Target, the bacterial large ribosomal subunit protein uL23: MKNPRDIIKRPVITERSTEFMAAKRYVFEVDIRANKTQIKDAVEQIFKVKVASVNTMRVPAKLKRYGRYSGYTPEWKKAIVQLTPESKELEFFESV

Starting binder, a 63-residue helical miniprotein: GPESPEERFERYLRVADRVAERAEREYGSAAAFFAFWFKIFALYRQGMSVDEAERRMNALVDQ

In silico complex, binder last:
Amino acid sequence: MKNPRDIIKRPVITERSTEFMAAKRYVFEVDIRANKTQIKDAVEQIFKVKVASVNTMRVPAKLKRYGRYSGYTPEWKKAIVQLTPESKELEFFESV
Amino acid sequence: GPESPEERFERYLRVADRVAERAEREYGSAAAFFAFWFKIFALYRQGMSVDEAERRMNALVDQ
């Protein structure tokens, strides 16, 4: 079994994904080979929450421009994770 | 030229990855990665500079 951290790589943060958090919906970059069951189990293990559903999609590779430098963004998998209504939120906004 | 909002956000994301990976190593915990990653994002939303956010979050990892 893969370590849950090997499945859930990092959050995907955009203005839209930030708005989803109010509805207990979170977007992650995940292992491109991971299926929905593996992603659900990993999120539940890492965060001690209850997942209602997972939707996945592949994001195509593309060339990006970074000022005077061009970089290549390889294909990756995005997962949209919806928690159940009774679940606690992911604990993202603690005092710093 | 001046840094675009998109370029600033991407610098913040790279700092978030770096600090969260360090926190994961120091605490031995996958949950620590995400906790620190999201704490940096909260600082971003508050308008804190990338350099100050990195400094604060590295200090927090050291606790």

The site combines a hydrophobic patch, including the target's Ile8, Pro11, Ile13, Phe28, Ile46, Phe47 and Phe92, with nearby positive charges. The binder's second helix covers it with Ala30, Phe33, Phe34, Trp37, Phe38 and Phe41. From the binder's first helix, Glu10, Asp17 and Glu24 form salt bridges with target Lys64, Arg10 and Arg5, respectively.

Every structure and every effect on binding here is computed rather than measured. Each design makes one swap in the parent sequence, meaning the best design so far.

## Design 1: A42R

Does the A42R design show enhanced affinity over the parent sequence?

Result: No, predicted affinity is comparable. Ala42, on the binder's second helix, has no lasting contact with the target, and the longer arginine only grazes target Phe93. Extra reach apparently offers little without a close fit. Alanine stays.

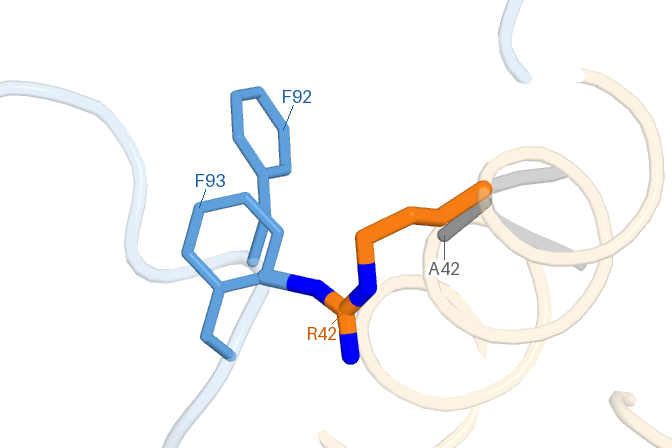
A42R near target Phe92 and Phe93, with the old side chain gray, the new one orange and target residues blue. Only one of the repeated predictions is pictured each time, with dashes for its possible hydrogen bonds; only those that persist from model to model count as bonds in the text.

## Design 2: L43W

What happens to binding if we go with L43W?

Result: Nothing really; it is predicted to be roughly unchanged. Although binder position 43 lies on the second helix, neither leucine nor tryptophan engages the target, so the added aromatic surface seems to go unused. Leucine stays.

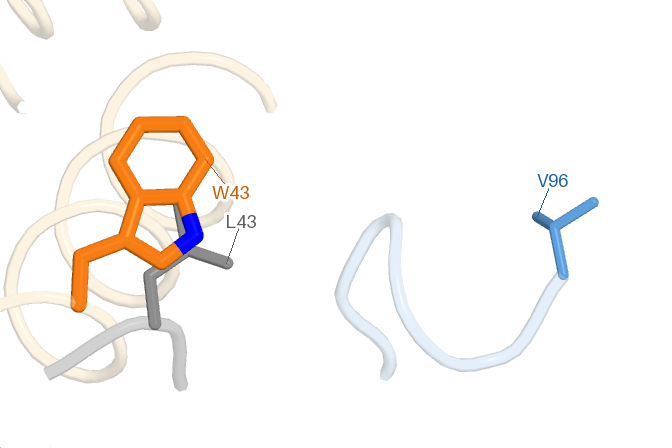
L43W, shown with target Val96.

## Design 3: R56K

Where does the R56K design land relative to the parent sequence?

Result: On par in predicted binding. The swap preserves a positive charge on the binder's third helix, and neither side chain holds a contact with the target. We keep arginine.

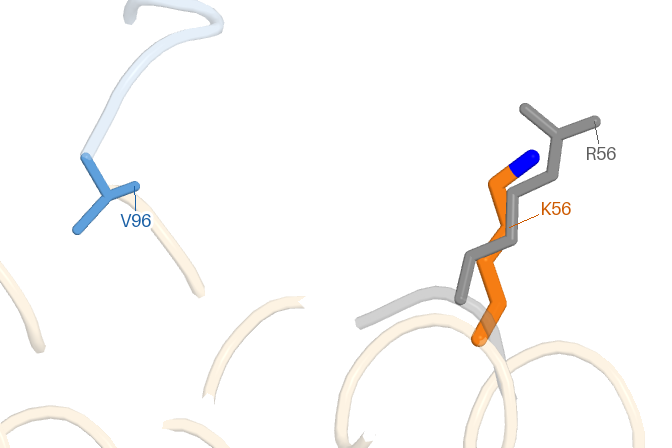
R56K, with target Val96 in view.

## Design 4: F34W

Would you classify binding after F34W as increased, decreased or unchanged?

Result: Decreased, according to the prediction. Phe34, on the binder's second helix, nestles among target Arg5, Ile8, Arg10, Pro11, Phe28, Ile46 and Phe47. With tryptophan, the binder cannot be placed reliably, so we have no new contacts to inspect. A reasonable inference is that the pocket fits a phenyl ring but struggles to accept the larger indole. Phenylalanine stays.

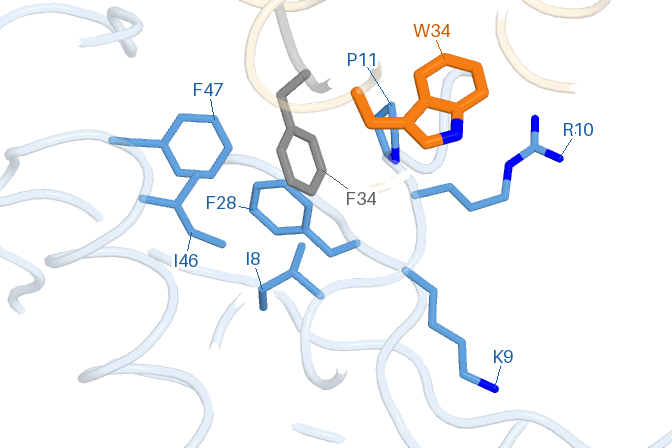
F34W among target Ile8, Arg10, Pro11, Phe28, Ile46 and Phe47.

## Design 5: A30P

Does A30P improve binding, or is it a liability?

Result: Neither; it is modelled as neutral. Alanine and proline both rest against target Arg5 and Ile46, while binder Phe34 picks up target Phe92. Position 30 is near the start of the binder's second helix, where proline is often tolerated because a backbone NH is not yet needed for helical hydrogen bonding. The swap is not carried forward.

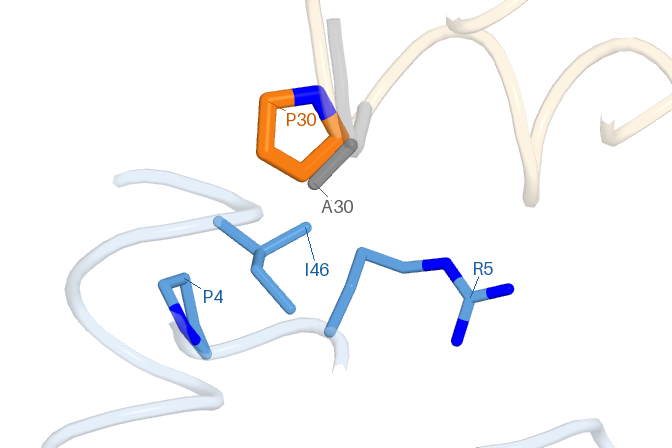
A30P beside target Pro4, Arg5 and Ile46.

## Design 6: E24R

Can you tell me where the E24R design stands relative to the parent sequence?

Result: Level with it in predicted binding. Glu24, on the binder's first helix, lies against target Arg5 and pairs with its charge. Arginine keeps the packing but gives up the salt bridge. Binder Glu10 also loses its bridge to target Lys64, and binder Phe34 loses touch with target Arg5. These interactions appear dispensable here, but with nothing gained, glutamate stays.

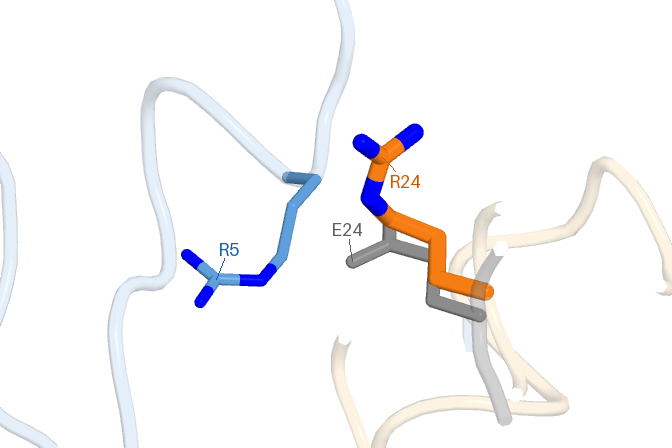
E24R next to target Arg5.

## Design 7: E6R

Does the E6R design show enhanced affinity over the parent sequence?

Result: No, the two are computed to be comparable. The swap reverses a charge early in the binder's first helix, where neither side chain maintains a target contact. The parent sequence is unchanged.

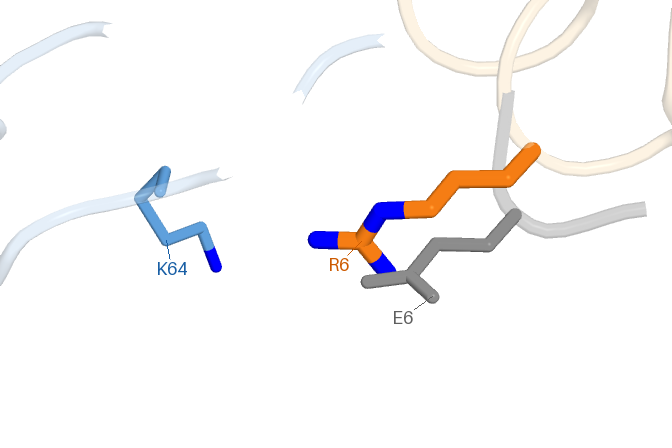
E6R, shown with target Lys64.

## Design 8: E24K

What happens to binding if we go with E24K?

Result: It is expected to stay about the same. Lysine at binder position 24 merely brushes target Arg5, giving up both the salt bridge and close packing. As with arginine, the links from binder Glu10 to target Lys64 and binder Phe34 to target Arg5 disappear. A second tolerated reversal suggests that this charge pair contributes little, perhaps because water screens it. We keep glutamate.

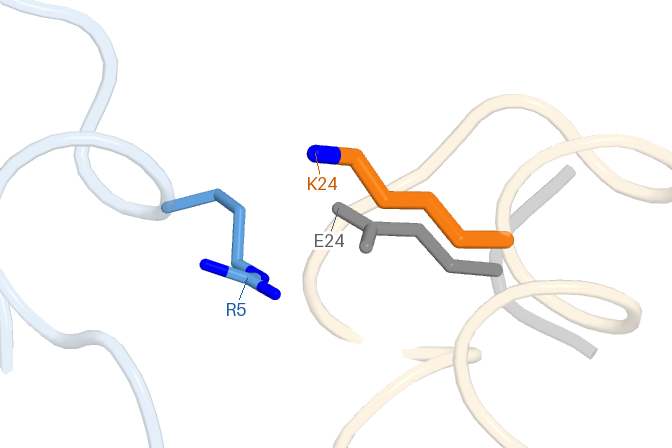
E24K next to target Arg5.

## Design 9: E7H

Where does the E7H design land relative to the parent sequence?

Result: On par, as predicted binding goes. Glu7, on the binder's first helix, only skims target Gly67, and histidine finds no consistent partner. There was probably little to lose at this fringe of the interface. Glutamate stays.

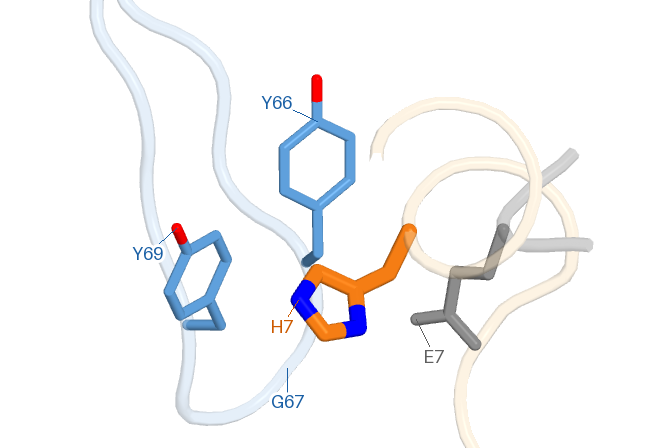
E7H near target Tyr66, Gly67 and Tyr69.

## Design 10: E24Q

Is binding increased, decreased or unchanged by E24Q?

Result: Unchanged in the prediction. Glutamine has nearly glutamate's shape without its charge, and it still lies against target Arg5, with a hydrogen bond replacing the salt bridge. Binder Phe36 and Leu60 also reach target Val96, to no evident benefit. Negative, positive and neutral side chains thus fare alike at binder position 24, which remains glutamate.

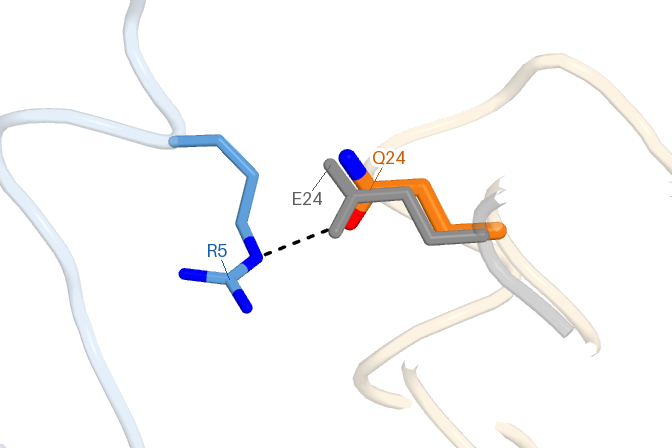
E24Q next to target Arg5.

## Design 11: A31E

Does A31E improve binding, or is it a liability?

Result: Neither; the predicted effect is neutral. Ala31, on the binder's second helix, lightly touches target Ile46, and glutamate makes only glancing contact with target Ile46 and Phe47. A charge suits these hydrophobic neighbours poorly, but it may stay exposed enough to avoid a penalty. We keep alanine.

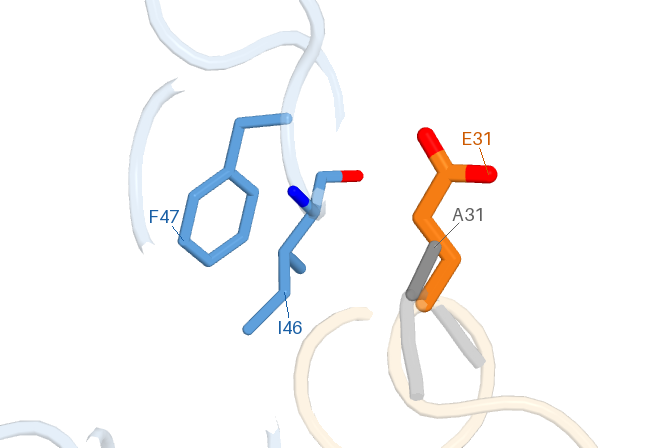
A31E beside target Ile46 and Phe47.

## Design 12: E26R

Where would you say the E26R design stands against the parent sequence?

Result: Level with it in modelled binding. At position 26, late in the binder's first helix, neither glutamate nor arginine engages the target, which likely explains the indifference to charge. The swap is set aside.

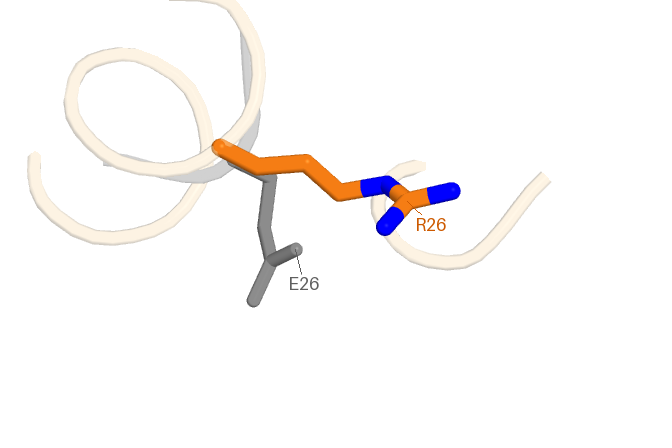
E26R, with no target residue near enough to be drawn.

## Design 13: W37Y

Does the W37Y design show enhanced affinity over the parent sequence?

Result: Yes, predicted affinity is greatly enhanced. On the binder's second helix, tyrosine sits against target Pro11 and Ile13 just as tryptophan does, but the binder as a whole shifts. On its first helix, Phe9 now reaches target Thr14 and Glu15, and Leu13 meets target Ile13. Meanwhile binder Ala30 and Phe34 leave target Ile46, and binder Glu10 loses its bridge to target Lys64.

Since the swapped residue keeps its partners, the gain plausibly comes from a smaller ring letting both helices settle around the target's Ile13 loop. This design becomes the parent sequence.

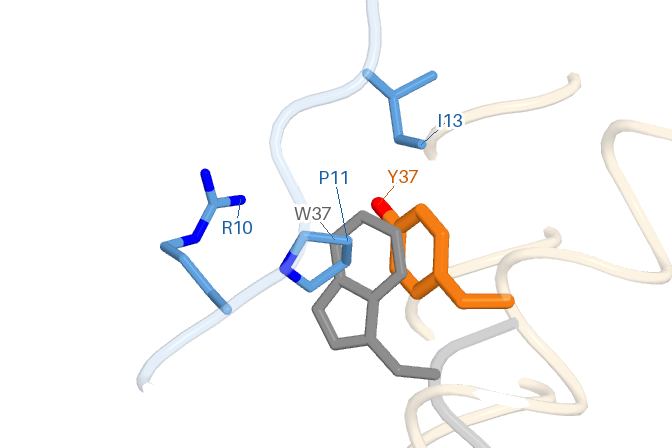
W37Y beside target Arg10, Pro11 and Ile13.

## Design 14: A32T

What happens to binding if we go with A32T?

Result: Predicted binding gets much weaker. In the new parent sequence, Ala32 on the binder's second helix lies against target Phe92. Threonine loses that contact. Binder Ser29 and Tyr27 also part from target Phe92 and Phe93, respectively, and binder Tyr44 loses its hydrogen bond to target Glu15. Threonine is branched, polar and less comfortable in a helix, so it may spoil the surface on which the target's aromatic tail rests. Alanine stays.

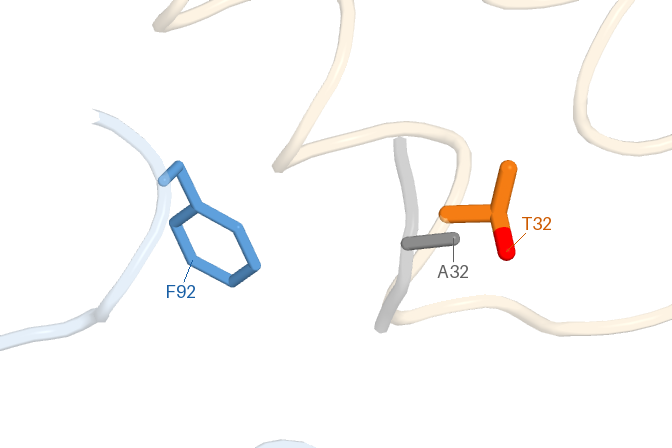
A32T beside target Phe92.

## Design 15: A31W

Where does the A31W design land relative to the parent sequence?

Result: Far below it in predicted binding. Binder Ala31 now sits against target Phe47. Tryptophan retains that partner, leans on target Glu91 and hydrogen-bonds to its backbone. However, the binder moves: its Glu24, Ala30 and Phe33 gain packing with target Arg5, Ile46 and Arg10, respectively, while its Phe9 and Leu13 lose the very contacts that came with W37Y.

The bulky ring seems to lever the binder out of its favorable position. Glutamate was tolerated here, but it is smaller and more flexible, and was tried before W37Y. We keep alanine.

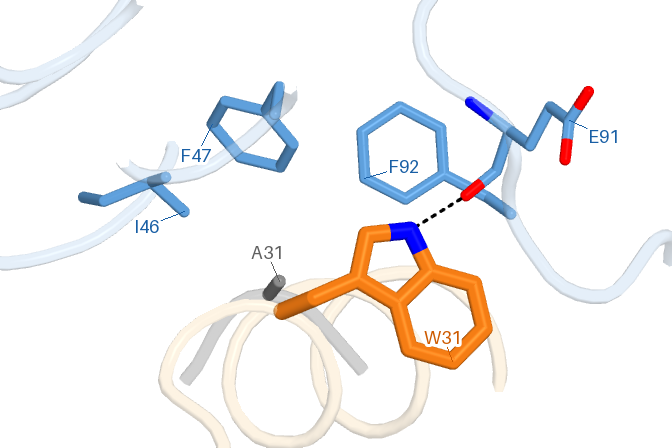
A31W among target Ile46, Phe47, Glu91 and Phe92.

## Design 16: L60K

Would you classify binding after L60K as increased, decreased or unchanged?

Result: Increased, according to the prediction. Leu60, on the binder's third helix, contacts target Phe93, whereas lysine has no stable partner. Elsewhere, binder Tyr27, Ser29 and Ala32 release target Phe92, binder Tyr27 gains target Ser95, and binder Ala31 gains target Ile46 and Phe93.

Lysine's own contacts do not explain the gain. Removing a competing hydrophobic spot may let the target's tail settle better near the start of the binder's second helix. Contact with target Phe92 itself appears replaceable. We keep the swap.

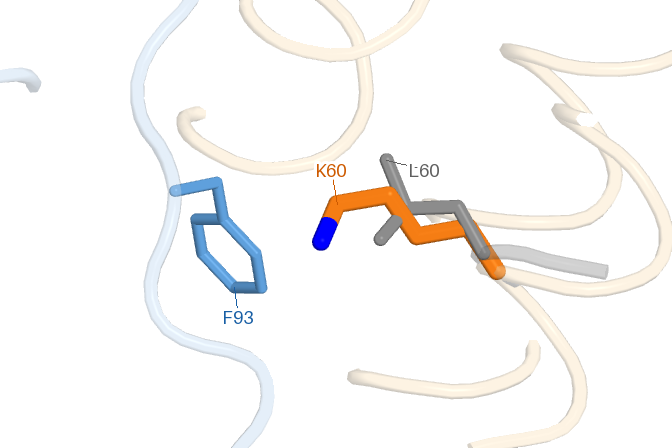
L60K, shown with target Phe93.

## What does this target want from a binder?

The best design overall is W37Y+L60K, predicted to bind far better than the start: GPESPEERFERYLRVADRVAERAEREYGSAAAFFAFYFKIFALYRQGMSVDEAERRMNAKVDQ

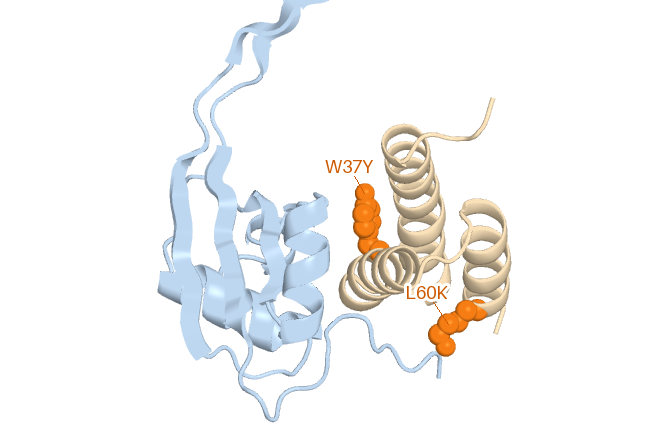
The final complex, with the target pale blue, the binder pale orange and the side chains of W37Y+L60K as orange spheres.

The predictions favor an aromatic face on the binder's second helix. In the confidently modelled final interface, binder Phe34 fills the pocket around target Ile8, Pro11, Phe28 and Phe47. Binder Phe38 occupies the adjoining patch, including target Met21, Tyr26 and Leu90, while binder Phe33, Tyr37 and Phe41 cover target Pro11, Ile13 and Thr18 between them. Phenylalanine is preferred to tryptophan at 34, and tyrosine to tryptophan at 37; the other rings are supported by their contacts alone.

Around that core, the favored arrangement brings the binder's hydrophobic Phe9 and Leu13 onto target Ile13, and its small Ala31, Ala32 and Ala35 against target Phe93. At binder position 60, lysine is preferred to leucine. On the rim, binder Tyr44 hydrogen-bonds to target Glu15, and binder Asp17 and Glu24 pair with target Arg10 and Arg5, although the charge at 24 made little difference in the starting design.

The predictions argue against tryptophan at binder positions 31 and 34 and threonine at 32, and they show no reward for changing side chains that have little contact with the target. They favor single aromatic rings in the core, with small residues beside them that leave room for the target's tail.